A nanobody against an IclR-type helix-turn-helix protein

An arginine on one of the target's helices stood out in the starting complex, where it lay against aromatic side chains of the nanobody's CDR3 and hydrogen-bonded with that loop's backbone. The target was an HTH iclR-type domain-containing protein from Bacillota.

Target sequence: MKLTPAKLRYLLTIAALEKTGDGIRCIDIAVQLGVSRASACRMLSAFAGEGILSQEPDRTVRLTEAGRRMAQGYEDRFGQLYPFFHETLELSPYDARECAMALCASLSQGSMTALCESLDMKAGLPGC

Starting nanobody: EVQLVESGGGLVQAGGSLRLSCVASGISLELREIAWYRQPPGNERDWVATISPDKTLYADSVKGRFTVSRDNAKNTLYLQMNSLEPEDTATYYCWDVRLYIWGQGTLVTVSS

Predicted complex (target, then binder):
Amino acid sequence: MKLTPAKLRYLLTIAALEKTGDGIRCIDIAVQLGVSRASACRMLSAFAGEGILSQEPDRTVRLTEAGRRMAQGYEDRFGQLYPFFHETLELSPYDARECAMALCASLSQGSMTALCESLDMKAGLPGC
Amino acid sequence: EVQLVESGGGLVQAGGSLRLSCVASGISLELREIAWYRQPPGNERDWVATISPDKTLYADSVKGRFTVSRDNAKNTLYLQMNSLEPEDTATYYCWDVRLYIWGQGTLVTVSS
Repeated sequence: MKLTPAKLRYLLTIAALEKTGDGIRCIDIAVQLGVSRASACRMLSAFAGEGILSQEPDRTVRLTEAGRRMAQGYEDRFGQLYPFFHETLELSPYDARECAMALCASLSQGSMTALCESLDMKAGLPGC
Repeated sequence: EVQLVESGGGLVQAGGSLRLSCVASGISLELREIAWYRQPPGNERDWVATISPDKTLYADSVKGRFTVSRDNAKNTLYLQMNSLEPEDTATYYCWDVRLYIWGQGTLVTVSS
């Protein structure tokens, strides 16, 4: 199942924050993404309804096993694309991130594989 | 809570040098890609430099004058700025490539 670029930003941010070990709340996501608390809460509730997150009694969230696998798959795609945009095409880190996120959200797995092979991604892109 | 906090800004004469610091909490900088950006007064943020585990990249406007380094023991990134010019006047930010949030930054003013 493909995510929108907006949903993908949320998913990857949640995964990064979860690695800090602290419980994650709507405000933590809102601060990291520069969005309203209300928008963050709506997205986290949607992810919970889709089985990507579990809501904890203390109002924090955690990735489910399925959510964690999904996040890892997209993190791998991002790691394959971002260095090409920033290092080879010399886009700023912000623009390179936006390009990589858009492609991660839009490409099928088969298209990602073909793209990685065409770009000669061995250096700087693990897992191609 | 993940934070990157910039410091070391100030007033400096043209031709002078200044060293900025970026201290991380909540994440380890060792394996991360971190960028320096700057925002001149009244303008958009411009990319300055990027450091990753295996390389450093610089914008053309600062090549040869600015150097980024990392001290993993202190979880700190440095931006050494030499041969400063008035157009280097800006608020300087460090930023993890996976984060959207900008910190408060540190102001550098270069007088002629």

All structures and effects described here were computed, and none was confirmed by experiment. Residues are numbered sequentially along each chain, not by an antibody scheme.

That arginine was target R97. Nearby, binder A35, Y37, W47 and W95 gathered around target P93, while CDR2 faced target H86 and E87. The starting nanobody served as the first running best.

Step 1. Y100D replaced a CDR3 tyrosine that hydrogen-bonded to target R9 and E98 and lay against R9, L33 and R97. Predicted binding improved relative to the running best, and the change was kept. The aspartate gave up most of those contacts but stayed against target R97 and formed a salt bridge with it. Either the charge pairing or the smaller side chain could have helped.

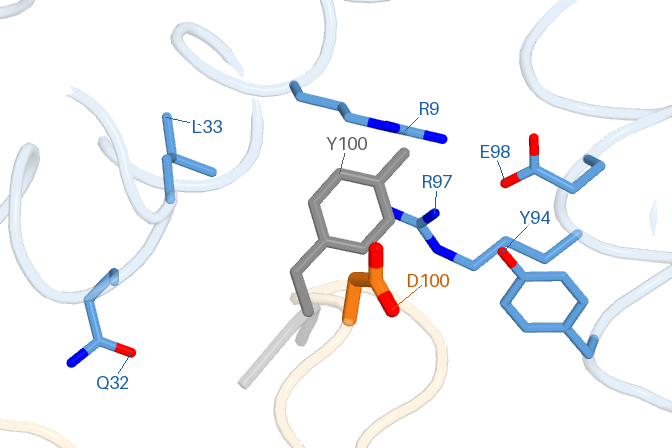
Y100D beside target R9, L33, R97 and E98, with the old side chain in gray, the new one in orange and target residues in blue. Here and below, any dashes link polar atoms that lie close in one sampled model; some don't hold up in repeat predictions, and the text doesn't count them.

Step 2. R98E and D100Y were made together. Binder R98 had touched target F78 and made a backbone hydrogen bond to R97, the salt-bridge partner of binder D100. With both changes, the nanobody was expected to bind worse, and neither was kept. The variant could not be placed reliably on the target. Undoing step 1 plausibly contributed, but the effect of reversing the charge at position 98 could not be separated.

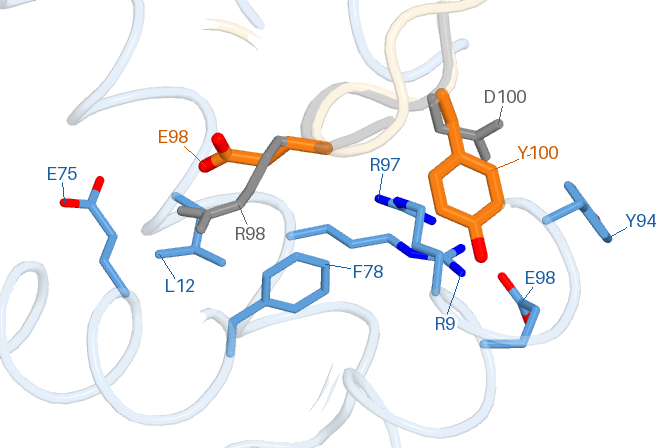
D100Y and R98E laid onto the earlier design's pose, near target R9, E75, F78 and R97.

Step 3. T50W and L57R altered CDR2, where T50 had touched and hydrogen-bonded to target H86, and L57 had rested on target H86 and E87. Introducing the pair greatly increased predicted affinity, and both were carried forward. W50 hydrogen-bonded to target Y82 and spread across Y82, H86 and P93, while R57 retained the leucine's partners. Binder E33 lost its hold on target Y82, and D100 lost its salt bridge. The broad indole may have covered this patch better than threonine, and arginine may have suited the acidic surroundings, but neither could be credited alone.

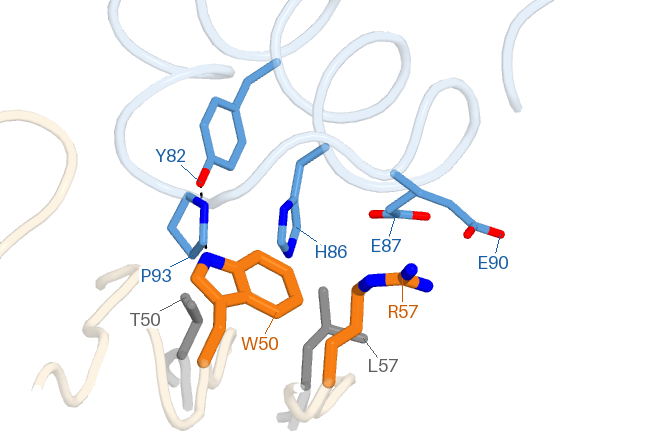
T50W and L57R with target Y82, H86, E87, E90 and P93.

Step 4. W50Q and W95I replaced two tryptophans, the first lying on target Y82, H86 and P93 and the second on P93, Y94 and R97. This variant was modelled as binding far less strongly than the running best and was dropped. No dependable bound structure emerged. Removing both rings from around target P93 probably cost much of the packing there.

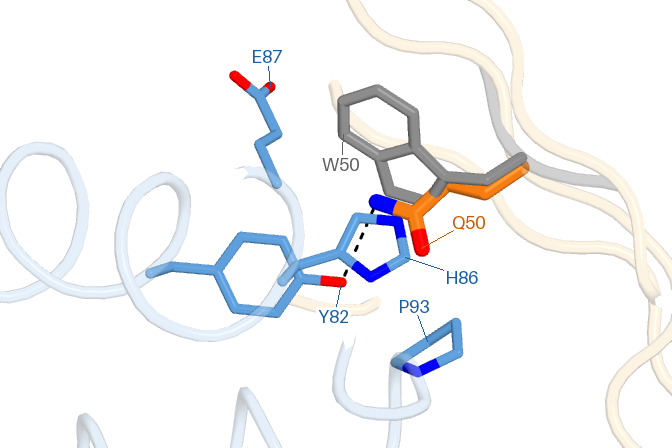
W50Q with target Y82, H86, E87 and P93.

Step 5. D100S replaced an aspartate that still touched target R97, though no longer through a salt bridge. According to the model, the change likely enhanced binding, and it joined the running best. Serine stayed against R97, while binder W47 lost a contact with target S92. The contacts did not explain the gain, although a small neutral group may have been easier to shield from water than an unpaired carboxylate.

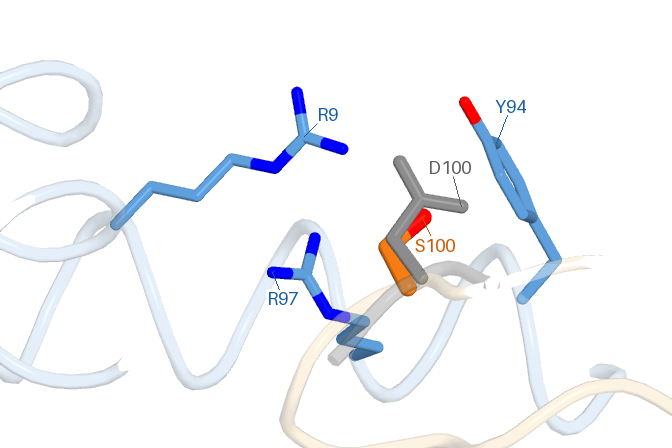
D100S with target R9, Y94 and R97.

Step 6. W50L and R98I were combined. Binder W50 had covered target Y82, H86 and P93, while R98 had lain on target F78 and hydrogen-bonded to the backbone of E75. The expected effect on affinity was strongly detrimental, and the pair was discarded. Leucine reached H86 and P93 but not Y82. Isoleucine kept the F78 contact and the backbone bond to target R97, but could not bond to E75. Either missing hydrogen bond might have mattered.

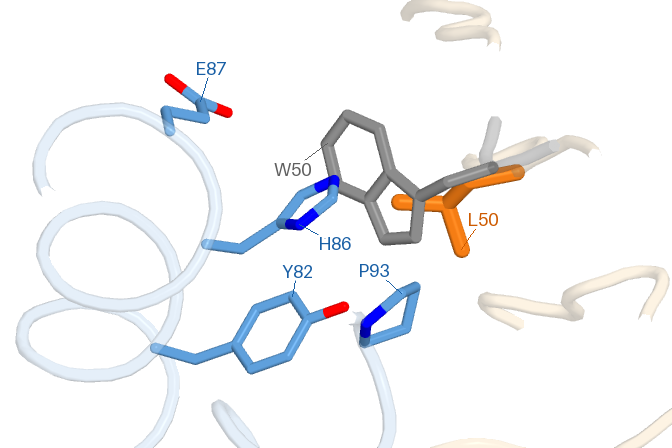
W50L with target Y82, H86, E87 and P93.

Step 7. W50F and R98K put closer chemical relatives in place of the same residues, whose side chains had bonded to target Y82 and the E75 backbone, respectively. Predicted binding weakened sharply, and the running best stood. Phenylalanine and lysine preserved the packing partners but neither side-chain hydrogen bond, and binder W47 left target H86. This suggested that ring character and positive charge were not sufficient, without showing which change cost more.

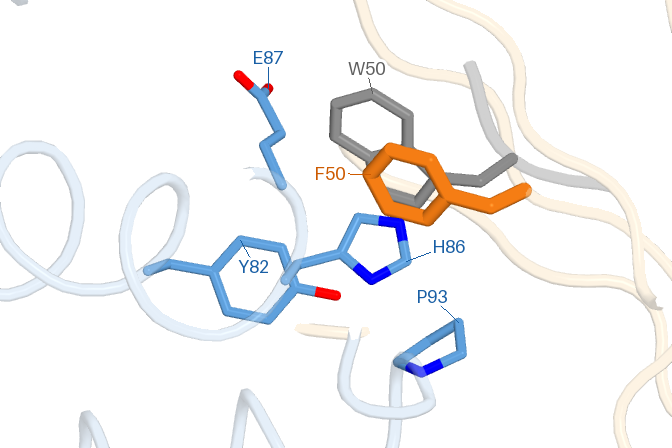
W50F with target Y82, H86, E87 and P93.

Step 8. I101S changed a CDR3 residue that only grazed target Q32. With serine there, the nanobody was predicted to bind worse, so isoleucine stayed. Serine was just as marginal a contact, but binder V2 lost its backbone hydrogen bond to Q32, and binder L99 came away from target L12. The isoleucine may have helped indirectly by positioning its neighbours.

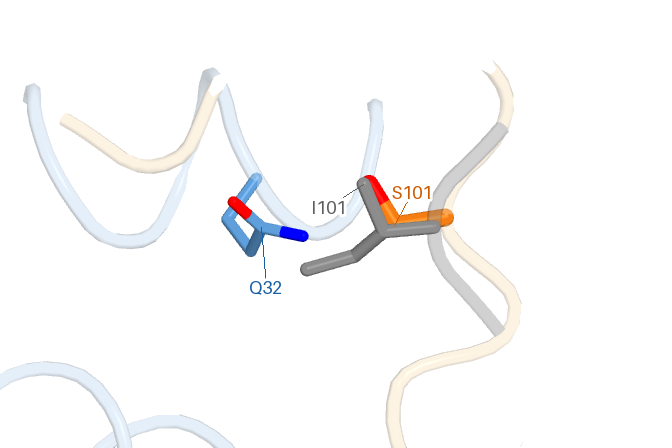
I101S beside target Q32.

Step 9. S100K put a long, positive side chain where serine had touched target R97. Introducing it greatly decreased computed affinity, and it was not kept. The binding geometry was too uncertain to read contacts from. Crowding and repulsion from target R9 and R97 were both plausible causes.

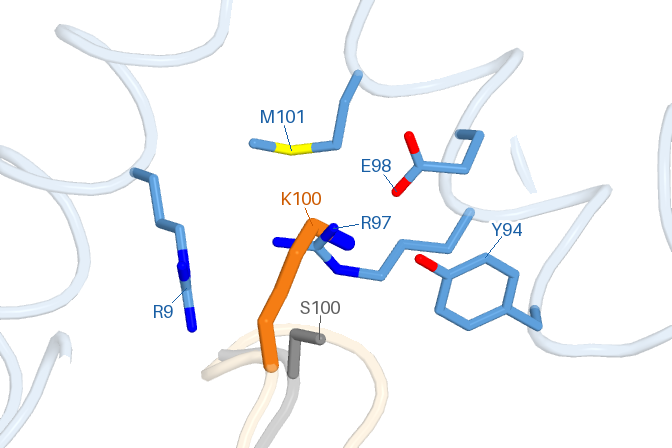
S100K laid onto the earlier design's pose, near target R9, R97, E98 and M101.

Step 10. E33Q neutralized a CDR1 glutamate in faint contact with target Y82. The variant was modelled as binding less strongly than the running best and was set aside. Glutamine settled against Y82, but binder R98 lost its bond to target E75, and L99 lost contact with target L12. Those shifts in CDR3 may have outweighed the local gain.

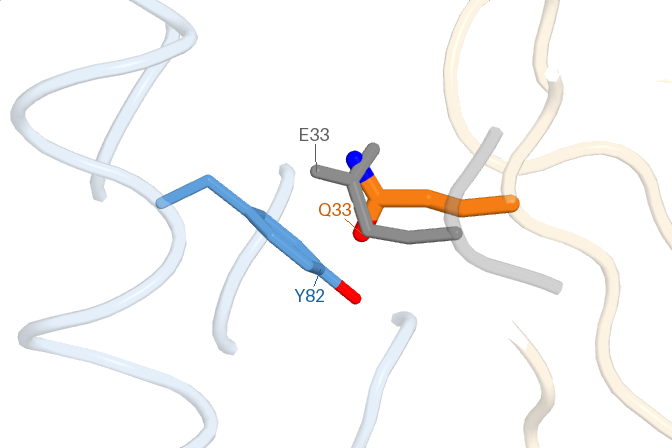
E33Q beside target Y82.

Step 11. K55T replaced a CDR2 lysine that lay against target E87 and formed a salt bridge with it. By the model's account, this likely diminished binding a great deal, and lysine was retained. Threonine found no consistent partner, although binder I101 gained contact with target Q32. Engaging E87 appeared to require the lysine's reach, its charge or both.

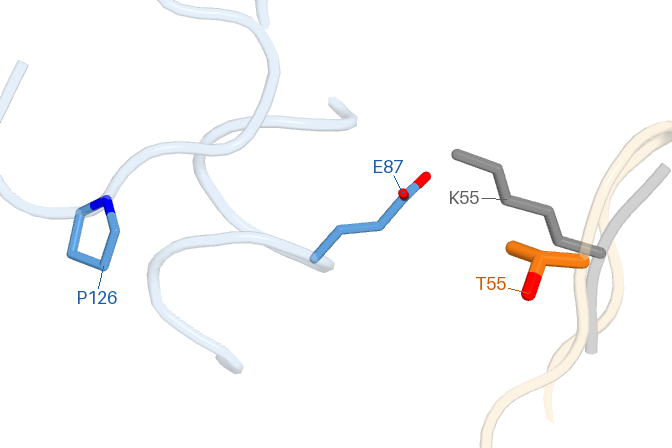
K55T with target E87 and P126.

Step 12. R98K was made alone, at the arginine that touched target F78 and bonded to the E75 backbone. The expected effect on affinity was strongly detrimental, so arginine remained. Lysine kept the F78 contact and the backbone bond to target R97 but missed E75, while binder W47 gained contact with target S92. Because charge was conserved, the guanidinium's reach and hydrogen bonding probably mattered. This change might also have accounted for step 7, leaving the cost of W50F unknown.

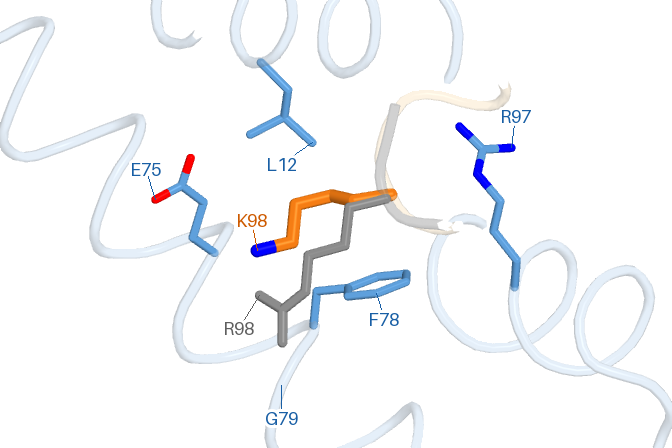
R98K with target E75, F78, G79 and R97.

Step 13. S100E placed glutamate where serine had rested on target R97. Predicted binding weakened greatly relative to the running best, and the change was rejected. Glutamate formed a salt bridge with R97 but also came near the like charge of target E98. Being longer than the aspartate of step 1, it may have incurred repulsion or crowding that the salt bridge could not repay.

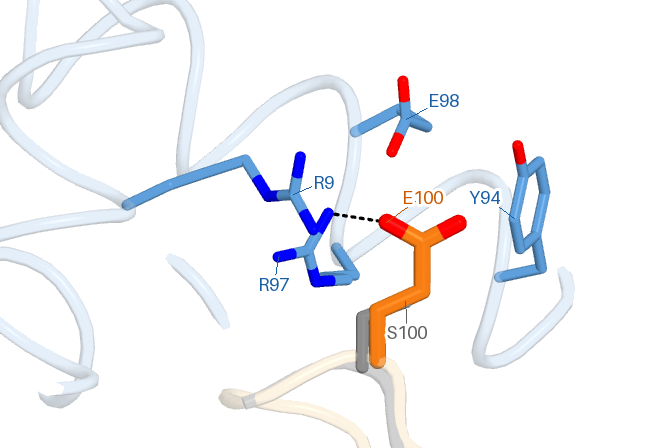
S100E with target R9, Y94, R97 and E98.

Step 14. S100Y restored the starting tyrosine in place of the serine beside target R97. With this change the nanobody was expected to bind far worse, and serine stayed. The ring touched target R9, L33, R97 and M101, but binder R98 lost its bond to target E75, and L99 left target L12 and A16. Accommodating the ring seemed to pull the neighbouring loop residues off their partners.

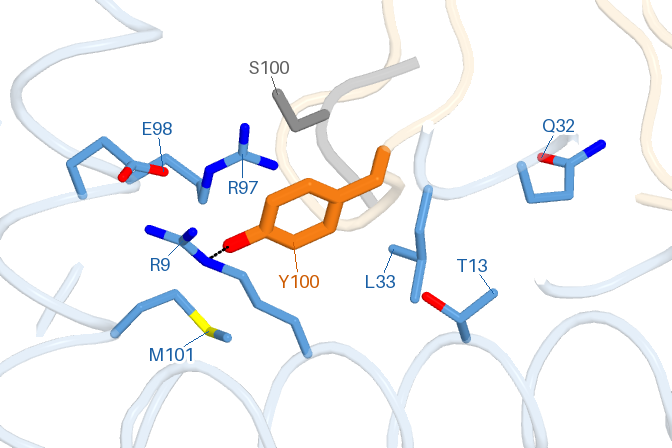
S100Y with target R9, L33, R97 and M101.

Step 15. S100I exchanged the same serine, next to target R97, for a branched nonpolar residue. The substitution greatly decreased predicted affinity and was dropped. The model gave no trustworthy arrangement of the complex. Alongside lysine, glutamate and tyrosine, the result suggested that this position had little tolerance for bulk, whatever the charge.

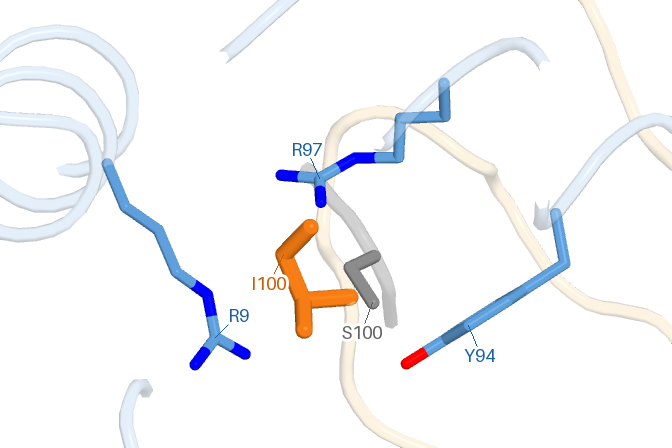
S100I laid onto the earlier design's pose, near target R9, Y94 and R97.

Step 16. R57Y replaced the CDR2 arginine lying against target H86. The variant was computed to bind far less strongly than the running best and was not carried forward. Its placement was uncertain, so contacts offered no explanation. A flexible positive side chain may have suited nearby target E87 and E90 better than a rigid neutral ring.

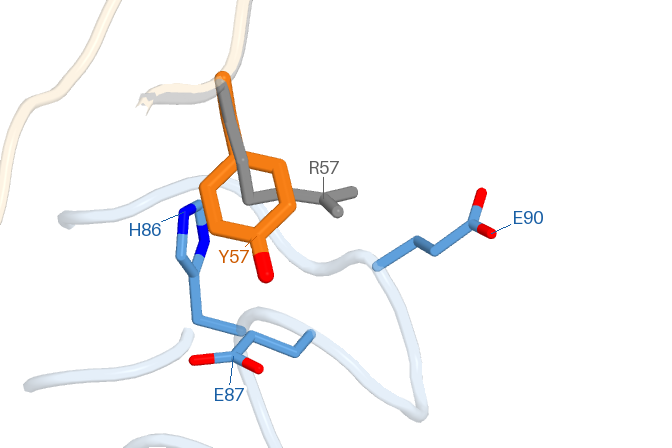
R57Y laid onto the earlier design's pose, near target H86, E87 and E90.

Step 17. G26I and L99T were made together. G26 in CDR1 had brushed target T20, and L99 had rested on target L12 and A16. The model indicated that the pair likely diminished binding severely, and both were discarded. Isoleucine gained firmer contact with T20, while threonine kept only A16. Binder W47, W50 and K55 also lost packing against target H86, Y82 and E87, respectively. Lost glycine flexibility or reduced nonpolar contact could have unsettled the interface.

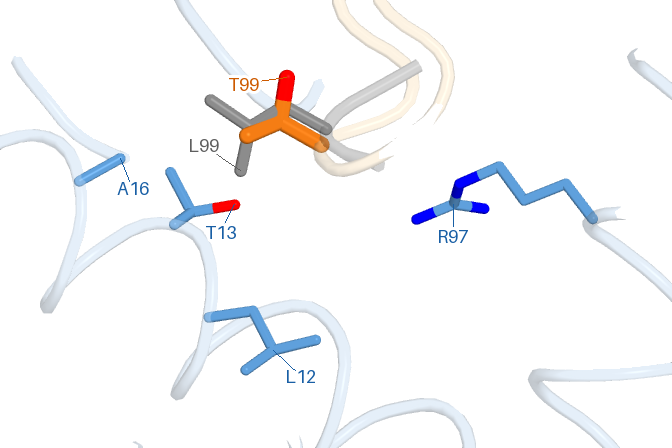
L99T with target L12, T13, A16 and R97.

Step 18. L99Y enlarged the residue that sat on target L12 and A16. The predicted effect on affinity was strongly detrimental, and leucine was kept. Tyrosine held both contacts and added hydrogen bonds to target K19 and E75. Other contacts were rearranged, with binder V2 losing its bond to target Q32, W47 leaving target H86 and V97 leaving target F78. The ring may have made room for itself by shifting the whole nanobody.

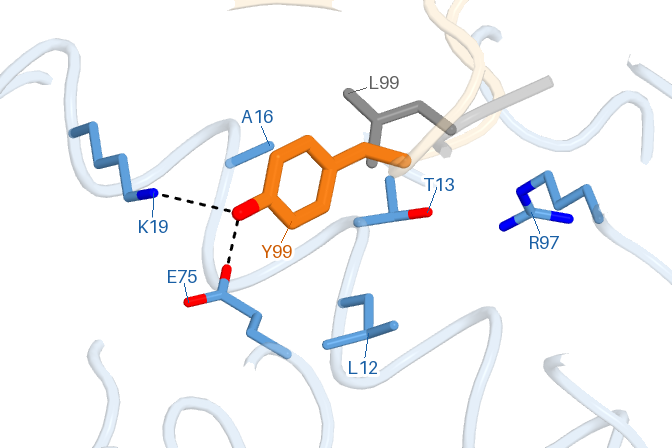
L99Y with target L12, A16, K19 and E75.

Step 19. L99I swapped the leucine on target L12 and A16 for its isomer. Predicted binding weakened, and the running best stood. Isoleucine kept both partners, and binder V2 and R57 gained contacts with target L17 and E90, respectively, so the contacts did not explain the loss. Branching closer to the backbone may have fitted less comfortably.

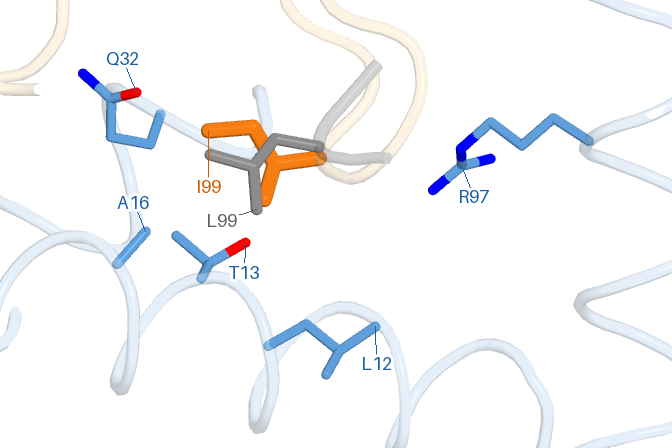
L99I with target L12, T13, A16 and R97.

The best design overall was the one reached in step 5, which differed from the start by T50W, L57R and Y100S. It was predicted to bind far better than the starting nanobody, with moderate confidence in the modelled interface.

Final nanobody: EVQLVESGGGLVQAGGSLRLSCVASGISLELREIAWYRQPPGNERDWVAWISPDKTRYADSVKGRFTVSRDNAKNTLYLQMNSLEPEDTATYYCWDVRLSIWGQGTLVTVSS

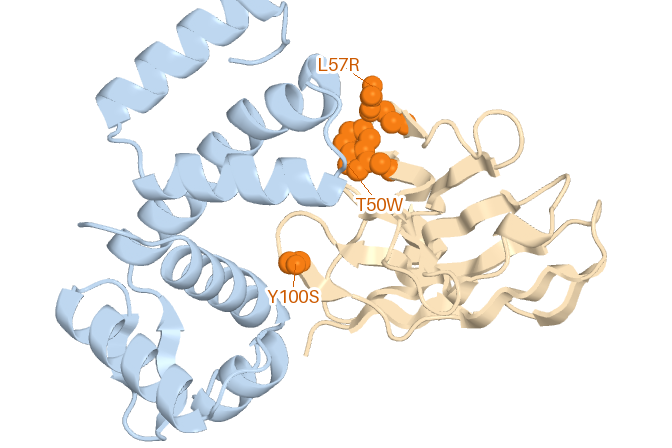
The whole final complex, with the target in pale blue, the binder in pale orange and the side chains that differ from the start as orange spheres.

The predictions favored aromatic cover over target Y82, H86 and P93, supplied by binder Y37, W47, W50 and W95. Tryptophan at position 50 offered both a broad surface and a hydrogen bond, although it was never changed alone. Beside target H86 and E87, they favored long positive side chains, with lysine at binder position 55 for the salt bridge and arginine at 57.

In CDR3, they favored arginine at 98 to reach the backbone of target E75, leucine at 99 on target L12 and A16, and a small polar residue at 100 against target R97, with serine the best of those tried. Binder E33 and I101 were preferred to their replacements despite little direct contact. The changes to avoid were larger side chains at 100, a different shape at 99, lysine at 98 and removal of the positive residues at 55 or 57. New contacts were a poor guide to predicted binding when they came at the expense of existing ones.